The target is a Planctomycetota protein containing a calcium/calmodulin-dependent protein kinase II association domain.

Target sequence: MPDSRNHETEIIELTRQLVESIVHSDWETYTQLCSEDLTAYEPEANGHLVKGMAFHKHYFDMQNASPYANATTTLSSPSVRMMGEKAAVIAYVRLTQRVGSDNKSTTSSTQETRVWQQIDDVWKHVHFHRT

Starting minibinder: SFAEELMEFAEENGYDEALEFLKKLTDEEYELLEKLAEYIKPEDFSNFAEVLFEAYKENKEFFKEMFLSFLESMLDFAENGSKGIFI

Backbone model:
């Protein structure tokens, strides 16, 4: 069997790609990485489990209308747990740094847990929780 | 009004449940929709409407209970840019 550390590195790289697609409003890459039936808890959902991709597309579309999509994102202290060969959970702190129009930098952090599942031999993002 | 445009689009394209939902919005929700329309280019209207109605179809309980909060969130995101990347 392949070493689980190879899969863990793969999950971290997929998550990095996913987060970069969000930061850069790259809807095409985001949808390629996500399952169509993605579920999520996040602050914007006010305690409801949101389902599907359309809820998230609103934020991508509004982000594209903004001239401030120049953030830098780091996955801090990522931890991957493989659940067999075809499922994984990753947890990390997402650090986002932006330089505003006043040339001042701000750093924000969120705690994120994301679930990946291999569907038809392709890794898909299937669920996340962001706080 | 922007809400009337959304209702016409919903009616013309068979989004009957979303149409009924839109008819029951509060005055405050209609006002926020008008403000949000300032950030939506005319050429992007049909995409916005389709995405909204698909999101409604997938999340009916959320939208019925929290639409005001959703509009406030969208407007804050539009006005403040990518300060709060939330996905």
């Amino acid at each position: 069997m392949p070493d689980s550390r190879n899969h863990e590195t793969e999950i971290i790289e997929l998550t990095r790609q996913l987060v970069e697609s969000i930061v850069h409003s790259d809807w095409e890459t985001y949808t390629q990485l996500c399952s169509e039936d993605l579920t999520a808890y996040e602050p914007e959902a006010n305690g409801h489990l949101v389902k599907g991709m359309a809820f998230h597309k609103h934020y991508f579309d509004m982000q594209n209308a903004s001239p401030y999509a120049n953030a830098t994102t780091t996955l801090s202290s990522p931890s991957v747990r493989m659940m067999g060969e075809k499922a994984a959970v990753i947890a990390y702190v997402r650090l986002t740094q932006r330089v505003g129009s006043d040339n001042k930098s701000t750093t924000s952090s969120t705690q994120e847990t994301r679930v990946w599942q291999q569907i038809d031999d392709v890794w898909k993002h299937v669920h996340f929780h962001r706080t | 009004s922007f809400a009337e445009e959304l209702m016409e689009f919903a009616e013309e394209n068979g989004y009957d449940e979303a149409l009924e939902f839109l008819k029951k919005l509060t005055d405050e929700e209609y006002e926020l929709l008008e403000k949000l329309a300032e950030y939506i280019k005319p050429e992007d209207f049909s995409n916005f409407a389709e995405v909204l109605f698909e999101a409604y179809k997938e999340n009916k309980e959320f939208f019925k209970e929290m639409f005001l909060s959703f509009l406030e969130s969208m407007l804050d995101f539009a006005e403040n840019g990518s300060k709060g990347i939330f996905i």

All structures and binding outcomes here are computed rather than measured.

## Candidate 1: L52I and A78G

In binder helix 4, Leu52 rests against target His58 and hydrogen-bonds to it through the backbone; Ala78, in helix 5, grazes target Met62. The call for this pair: predicted binding is sharply down. Neither replacement keeps steady contact. Losing the His58 packing probably hurts, though glycine may also loosen helix 5.

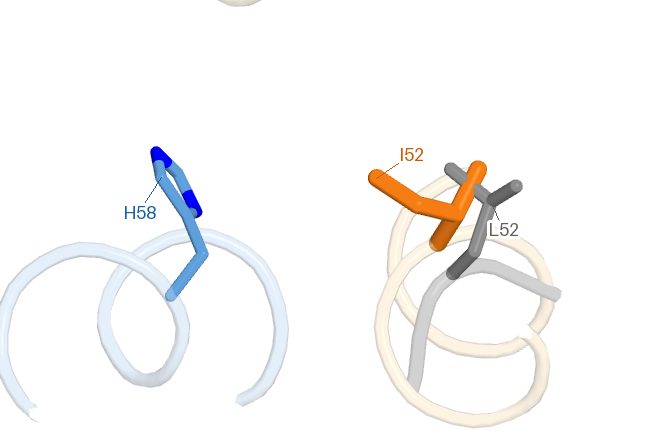
L52I beside target His58, with the old side chain gray, the new one orange and target residues blue. Each close-up shows one of several predicted models, with close polar atoms joined by dashes; the discussion ignores those that don't recur across predictions.

## Candidate 2: E61Q and F77M

Binder loop residue Glu61 brushes target His48, while Phe77 in helix 5 covers target Tyr59, Met62 and Gln63. Against the reference, still the starting design, the variant is predicted to bind more weakly. Both replacements keep those contacts, but binder Ser73 loses its hydrogen bond to target Tyr59, a possible indirect cost.

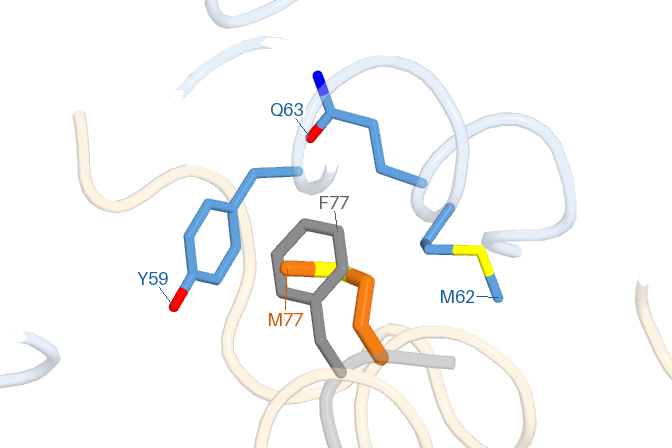
F77M with target Tyr59, Met62 and Gln63.

## Candidate 3: F48N and G81V

Phe48 in binder helix 4 leans on target His58, and loop residue Gly81 skims target Ser66. Modelled affinity declines steeply. Val81 reaches target Tyr68, but Asn48 hardly meets His58, and binder Leu52 lets go of it too. Uncovering that histidine likely outweighs the new loop contact.

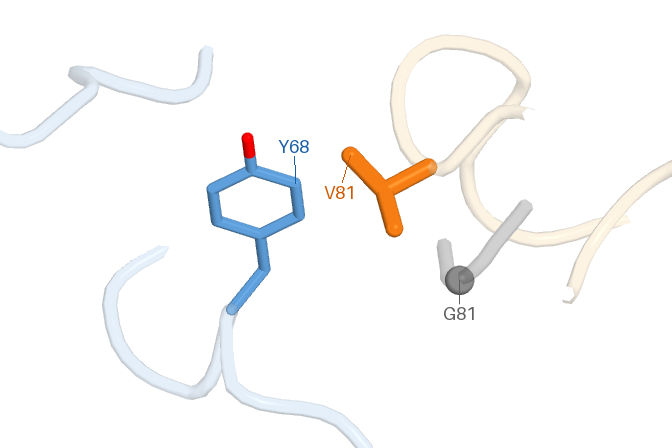
G81V near target Tyr68, with the old binder laid onto the new pose.

## Candidate 4: F48Y and F77M

Binder Phe48, against target His58, gains a hydroxyl, while Phe77, over target Tyr59, Met62 and Gln63, again becomes methionine. The calculation suggests poorer binding. Both keep their partners, but despite new contacts elsewhere, hydrogen bonds from binder Asn47 to target Asp61 and binder Ser73 to target Tyr59 disappear. Both F77M candidates lose the latter, hinting that methionine shifts helix 5.

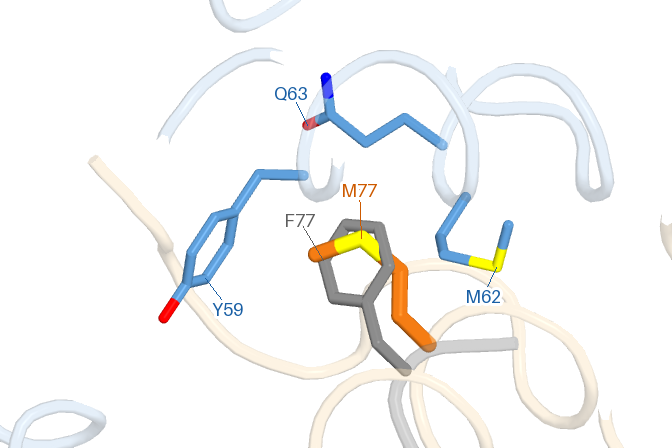
F77M against target Tyr59, Met62 and Gln63.

## Candidate 5: V51Y and F70M

Val51 in binder helix 4 nestles among target Ala54, Lys57 and His58; Phe70 in helix 5 meets target Phe55 and His58. What these mutations produce is much weaker predicted binding. Both new residues lose His58 while keeping their other partners. Tyrosine may be too bulky here, and methionine lacks the flat face that suits neighbouring rings.

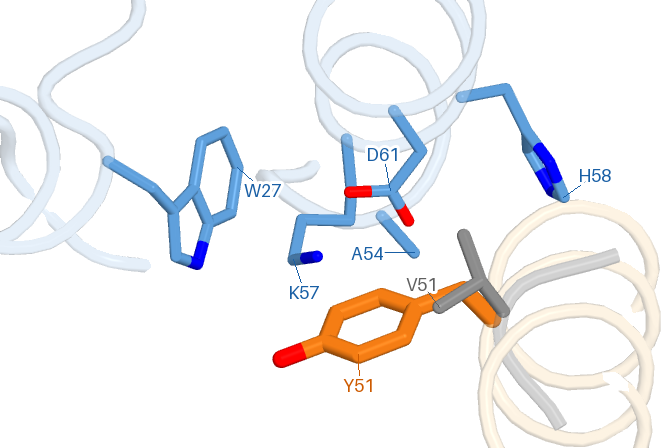
V51Y among target Trp27, Ala54, Lys57, His58 and Asp61.

## Candidate 6: M74L and S82G

Met74 in binder helix 5 lies across target His58, Tyr59 and Met62, while loop residue Ser82 lightly touches target Gln63, Tyr68 and Arg98. Following these mutations, computed binding is enhanced, and this becomes the reference.

Leu74 keeps the same partners, and Gly82 only grazes Tyr68. Binder Ile40 and Phe48 now reach target Met62, and binder Phe70 reaches target Tyr59, although Phe77 gives up Met62 and Gln63. The less flexible leucine may settle this hydrophobic cluster, or glycine may relax the loop; their effects cannot be separated.

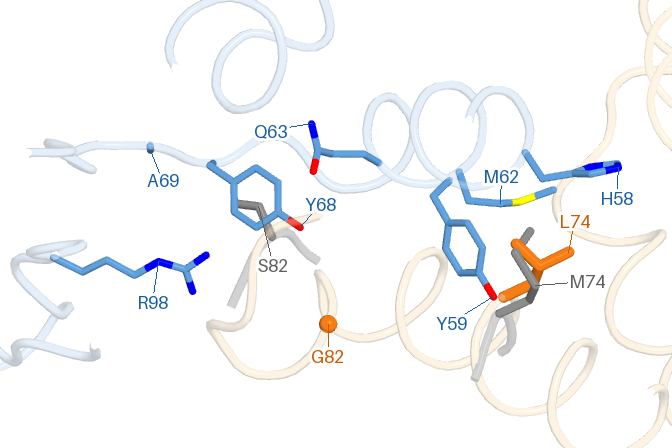
M74L and S82G with target His58, Tyr59, Met62, Gln63, Tyr68 and Arg98.

## Candidate 7: L36Y and F86L

Leu36 in binder helix 3 touches target Met62. Phe86, in the binder's tail, lies against target Thr96 and Arg98, its backbone bonded to Arg130. The call here: predicted binding is down. Tyr36 keeps Met62, but binder Phe48 loses it, and Leu86 retains only the backbone bond. Thinner packing at either site could be responsible.

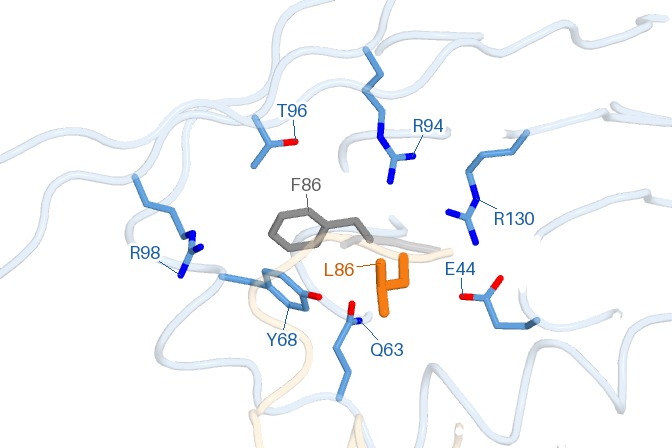
F86L near target Thr96, Arg98 and Arg130.

## Candidate 8: L52M and A55Q

In binder helix 4, Leu52 holds target His58 and Ala55 touches target Ala54. Compared with the reference, this variant is expected to bind far more weakly. Gln55 adds contact with target Phe55 and a hydrogen bond to His58, but Met52 nearly loses the histidine. As with isoleucine, leucine's shape seems hard to replace, though the long glutamine may also crowd it.

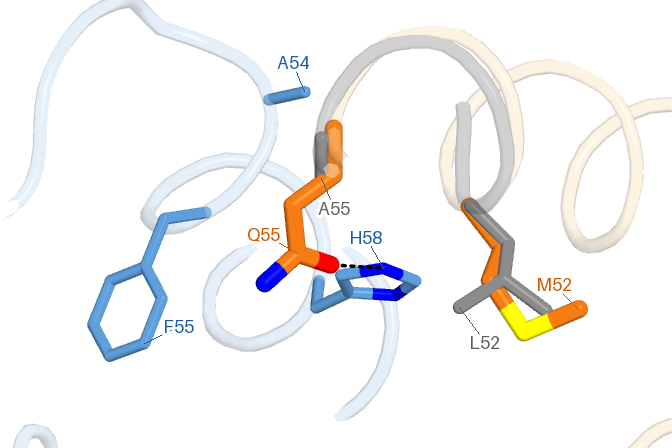
A55Q and L52M with target Ala54, Phe55 and His58.

## Candidate 9: E61Q and F63W

Binder Glu61 and Phe63, the latter in helix 5, make only glancing contact with target His48 and Phe55, respectively. Predicted affinity declines greatly. Neither replacement holds the target, and binder Phe70 and Ser73 lose their packing against target Tyr59. Perhaps the larger tryptophan disturbs the seating of helix 5.

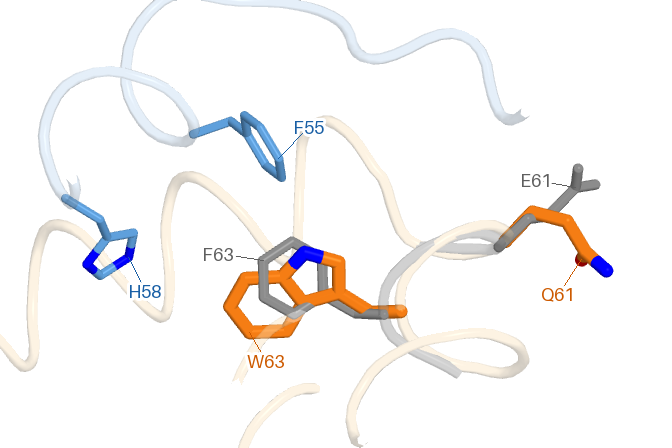
F63W and E61Q with target Phe55 and His58.

## Candidate 10: E54N and F70N

Glu54 in binder helix 4 touches target Ala54, while Phe70 spans target Phe55, His58 and Tyr59. Modelling suggests far poorer binding. No reliable binding arrangement emerges, so there are no new contacts to interpret. A small polar residue facing that aromatic patch is a plausible cause.

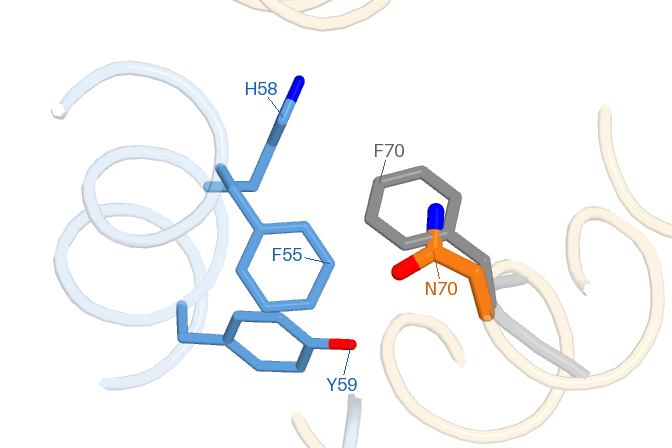
F70N laid onto the earlier design's pose, beside target Phe55, His58 and Tyr59.

## Candidate 11: F77S and F86E

In the reference, binder Phe77 contacts target Tyr59, and Phe86 meets target Thr96, Arg98 and Arg130. What this pair produces is essentially unaltered predicted binding, and it is not carried forward. Ser77 makes only faint contact. Glu86 keeps the backbone bond to Arg130, adds another to target Arg94 and hydrogen-bonds to target Ser108. These polar gains may offset the lost packing.

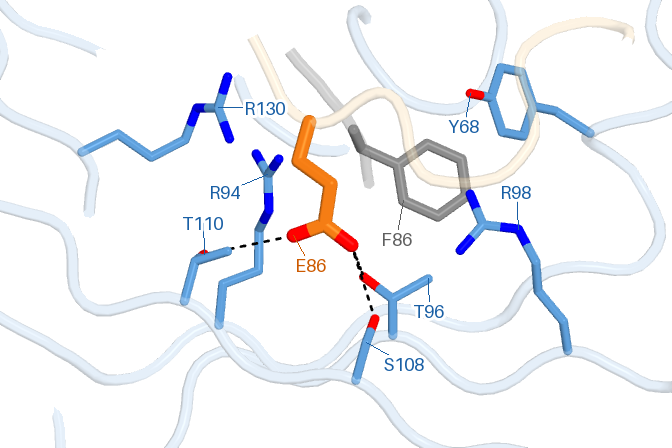
F86E among target Arg94, Thr96, Arg98, Ser108 and Arg130.

## Candidate 12: E65S and F70I

In binder helix 5, Glu65 touches and hydrogen-bonds to target His48, and Phe70 faces target Phe55, His58 and Tyr59. Following these mutations, computed binding is greatly reduced. The binder's placement is again uncertain. Hydrophobicity alone may not suffice at position 70, although shortening Glu65 could contribute.

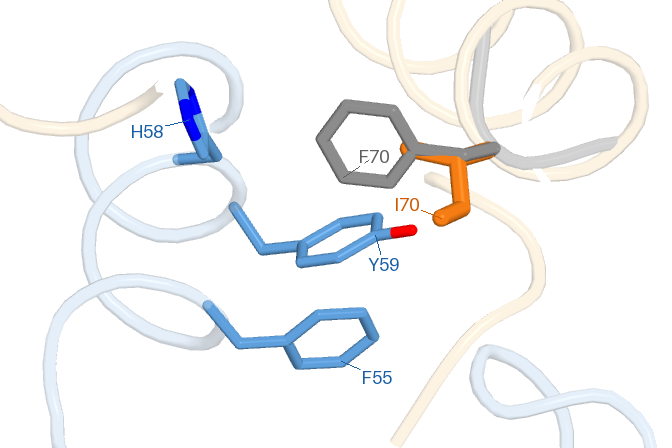
F70I laid onto the earlier design's pose, with target Phe55, His58 and Tyr59.

## Candidate 13: V51H and F86Y

Binder Val51 sits against target Ala54, Lys57 and His58, and Phe86 engages target Thr96, Arg98 and Arg130. The call: modelled binding is down. His51 trades packing against His58 for a backbone hydrogen bond, while Tyr86 merely skims the target. A ring may again fit poorly at 51, and the looser tail offers another explanation.

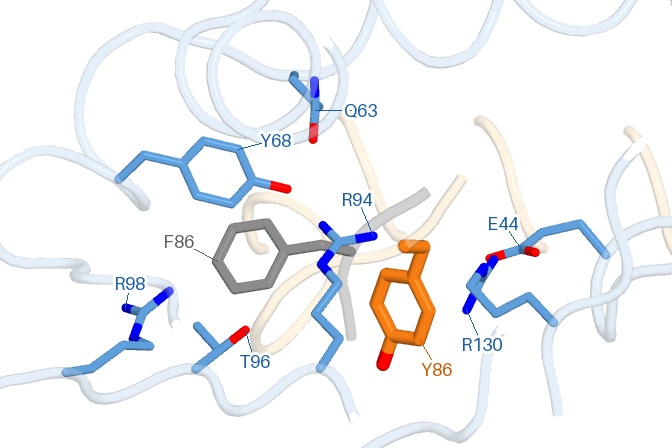
F86Y near target Glu44, Arg94, Thr96, Arg98 and Arg130.

## Candidate 14: F48I and M66L

Binder Phe48 bridges target His58 and Met62; Met66 in helix 5 lies along target Asn46 and His48. Against the reference, the variant is predicted to bind much more weakly. The complex is too uncertain for contacts to explain why, though both replacements have less reach.

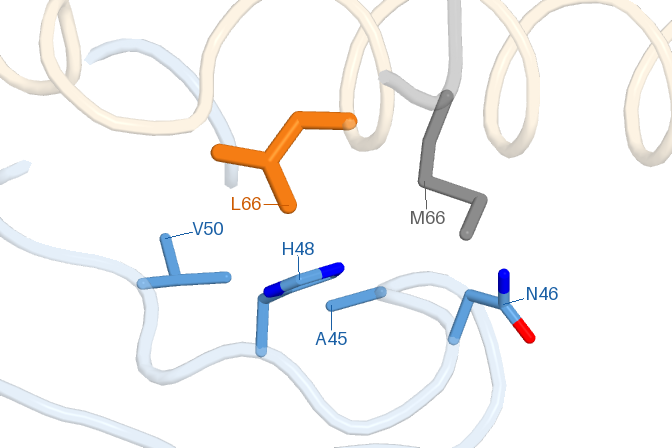
M66L with target Ala45, Asn46, His48 and Val50.

## Candidate 15: V51T and A55T

Binder Val51 contacts target Ala54, Lys57 and His58, while Ala55, a helical turn along, touches only Ala54. Predicted affinity improves, making this the reference.

Thr51, shaped like valine, keeps its partners. Thr55 fits against target Ala54 and Phe55 and hydrogen-bonds to their backbone and to His58. Binder Asn47 and Glu58 gain hydrogen bonds to target Lys57 and the Met53 backbone, respectively. Binder Leu52 loses its backbone bond to His58 but stays against the ring. Threonine plausibly adds polar anchoring without disrupting packing, though neither mutation is tested alone.

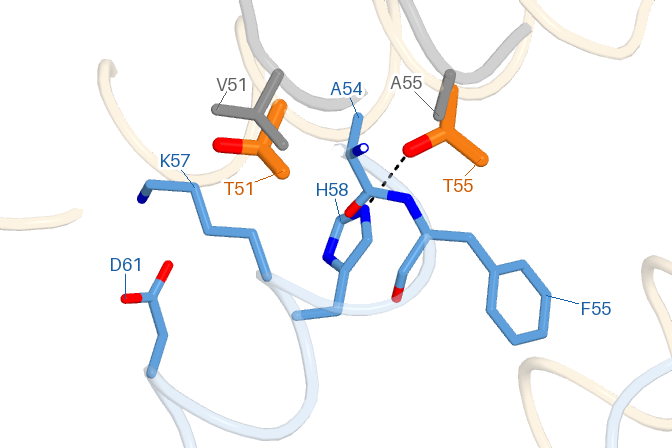
V51T and A55T with target Ala54, Phe55, Lys57, His58 and Asp61.

## Candidate 16: E54A and N59Y

Binder Glu54 touches target Ala54, and loop residue Asn59 rests on target Lys51, hydrogen-bonding to its backbone. The prediction suggests much poorer binding. Tyr59 keeps those contacts and adds target Val50, but the new alanine disengages. Binder Thr55 also loses target Ala54, and binder Phe48 loses target His58, so helix 4 has probably been unseated.

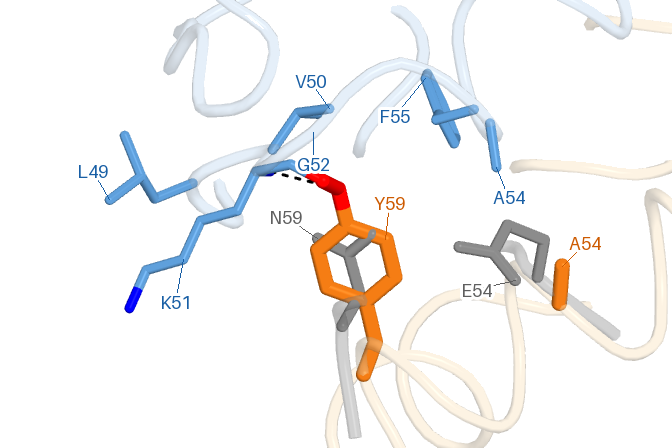
N59Y and E54A with target Val50, Lys51, Gly52 and Ala54.

## What the target wants

The best design is candidate 15, which carries V51T, A55T, M74L and S82G and is predicted to bind far better than the start.

Final sequence: SFAEELMEFAEENGYDEALEFLKKLTDEEYELLEKLAEYIKPEDFSNFAETLFETYKENKEFFKEMFLSFLESLLDFAENGGKGIFI

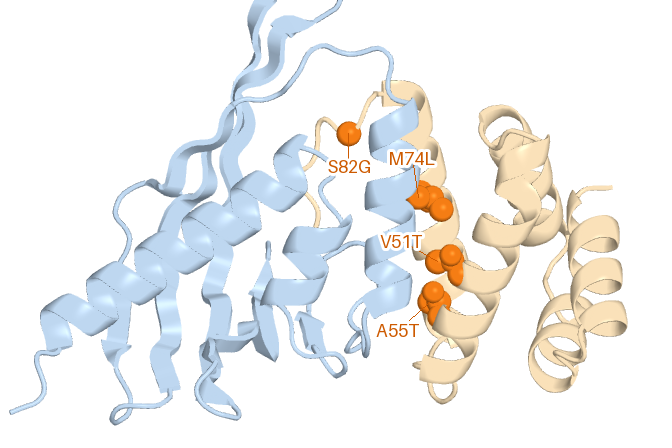
The final complex, with the target pale blue, the binder pale orange and the mutated side chains as orange spheres.

The predictions favor close packing around target His58 and its helical neighbours Ala54, Phe55, Tyr59 and Met62. On the binder, that means phenylalanine at 48 and 70, leucine at 52 and 74, and compact residues at 51 and 55, with Thr55 supplying hydrogen bonds. Polar Asn47, Glu58, Asn59 and Ser73 secure the edges. Positions 77 and 86 can give up their rings together, apparently when new polar contacts compensate.

The predictions disfavor rings at 51, replacements at 48, 52 or 70, and extra bulk at 59 or 63. Because every candidate pairs mutations, these preferences remain inferences, but peripheral gains repeatedly fail to make up for lost packing against target His58.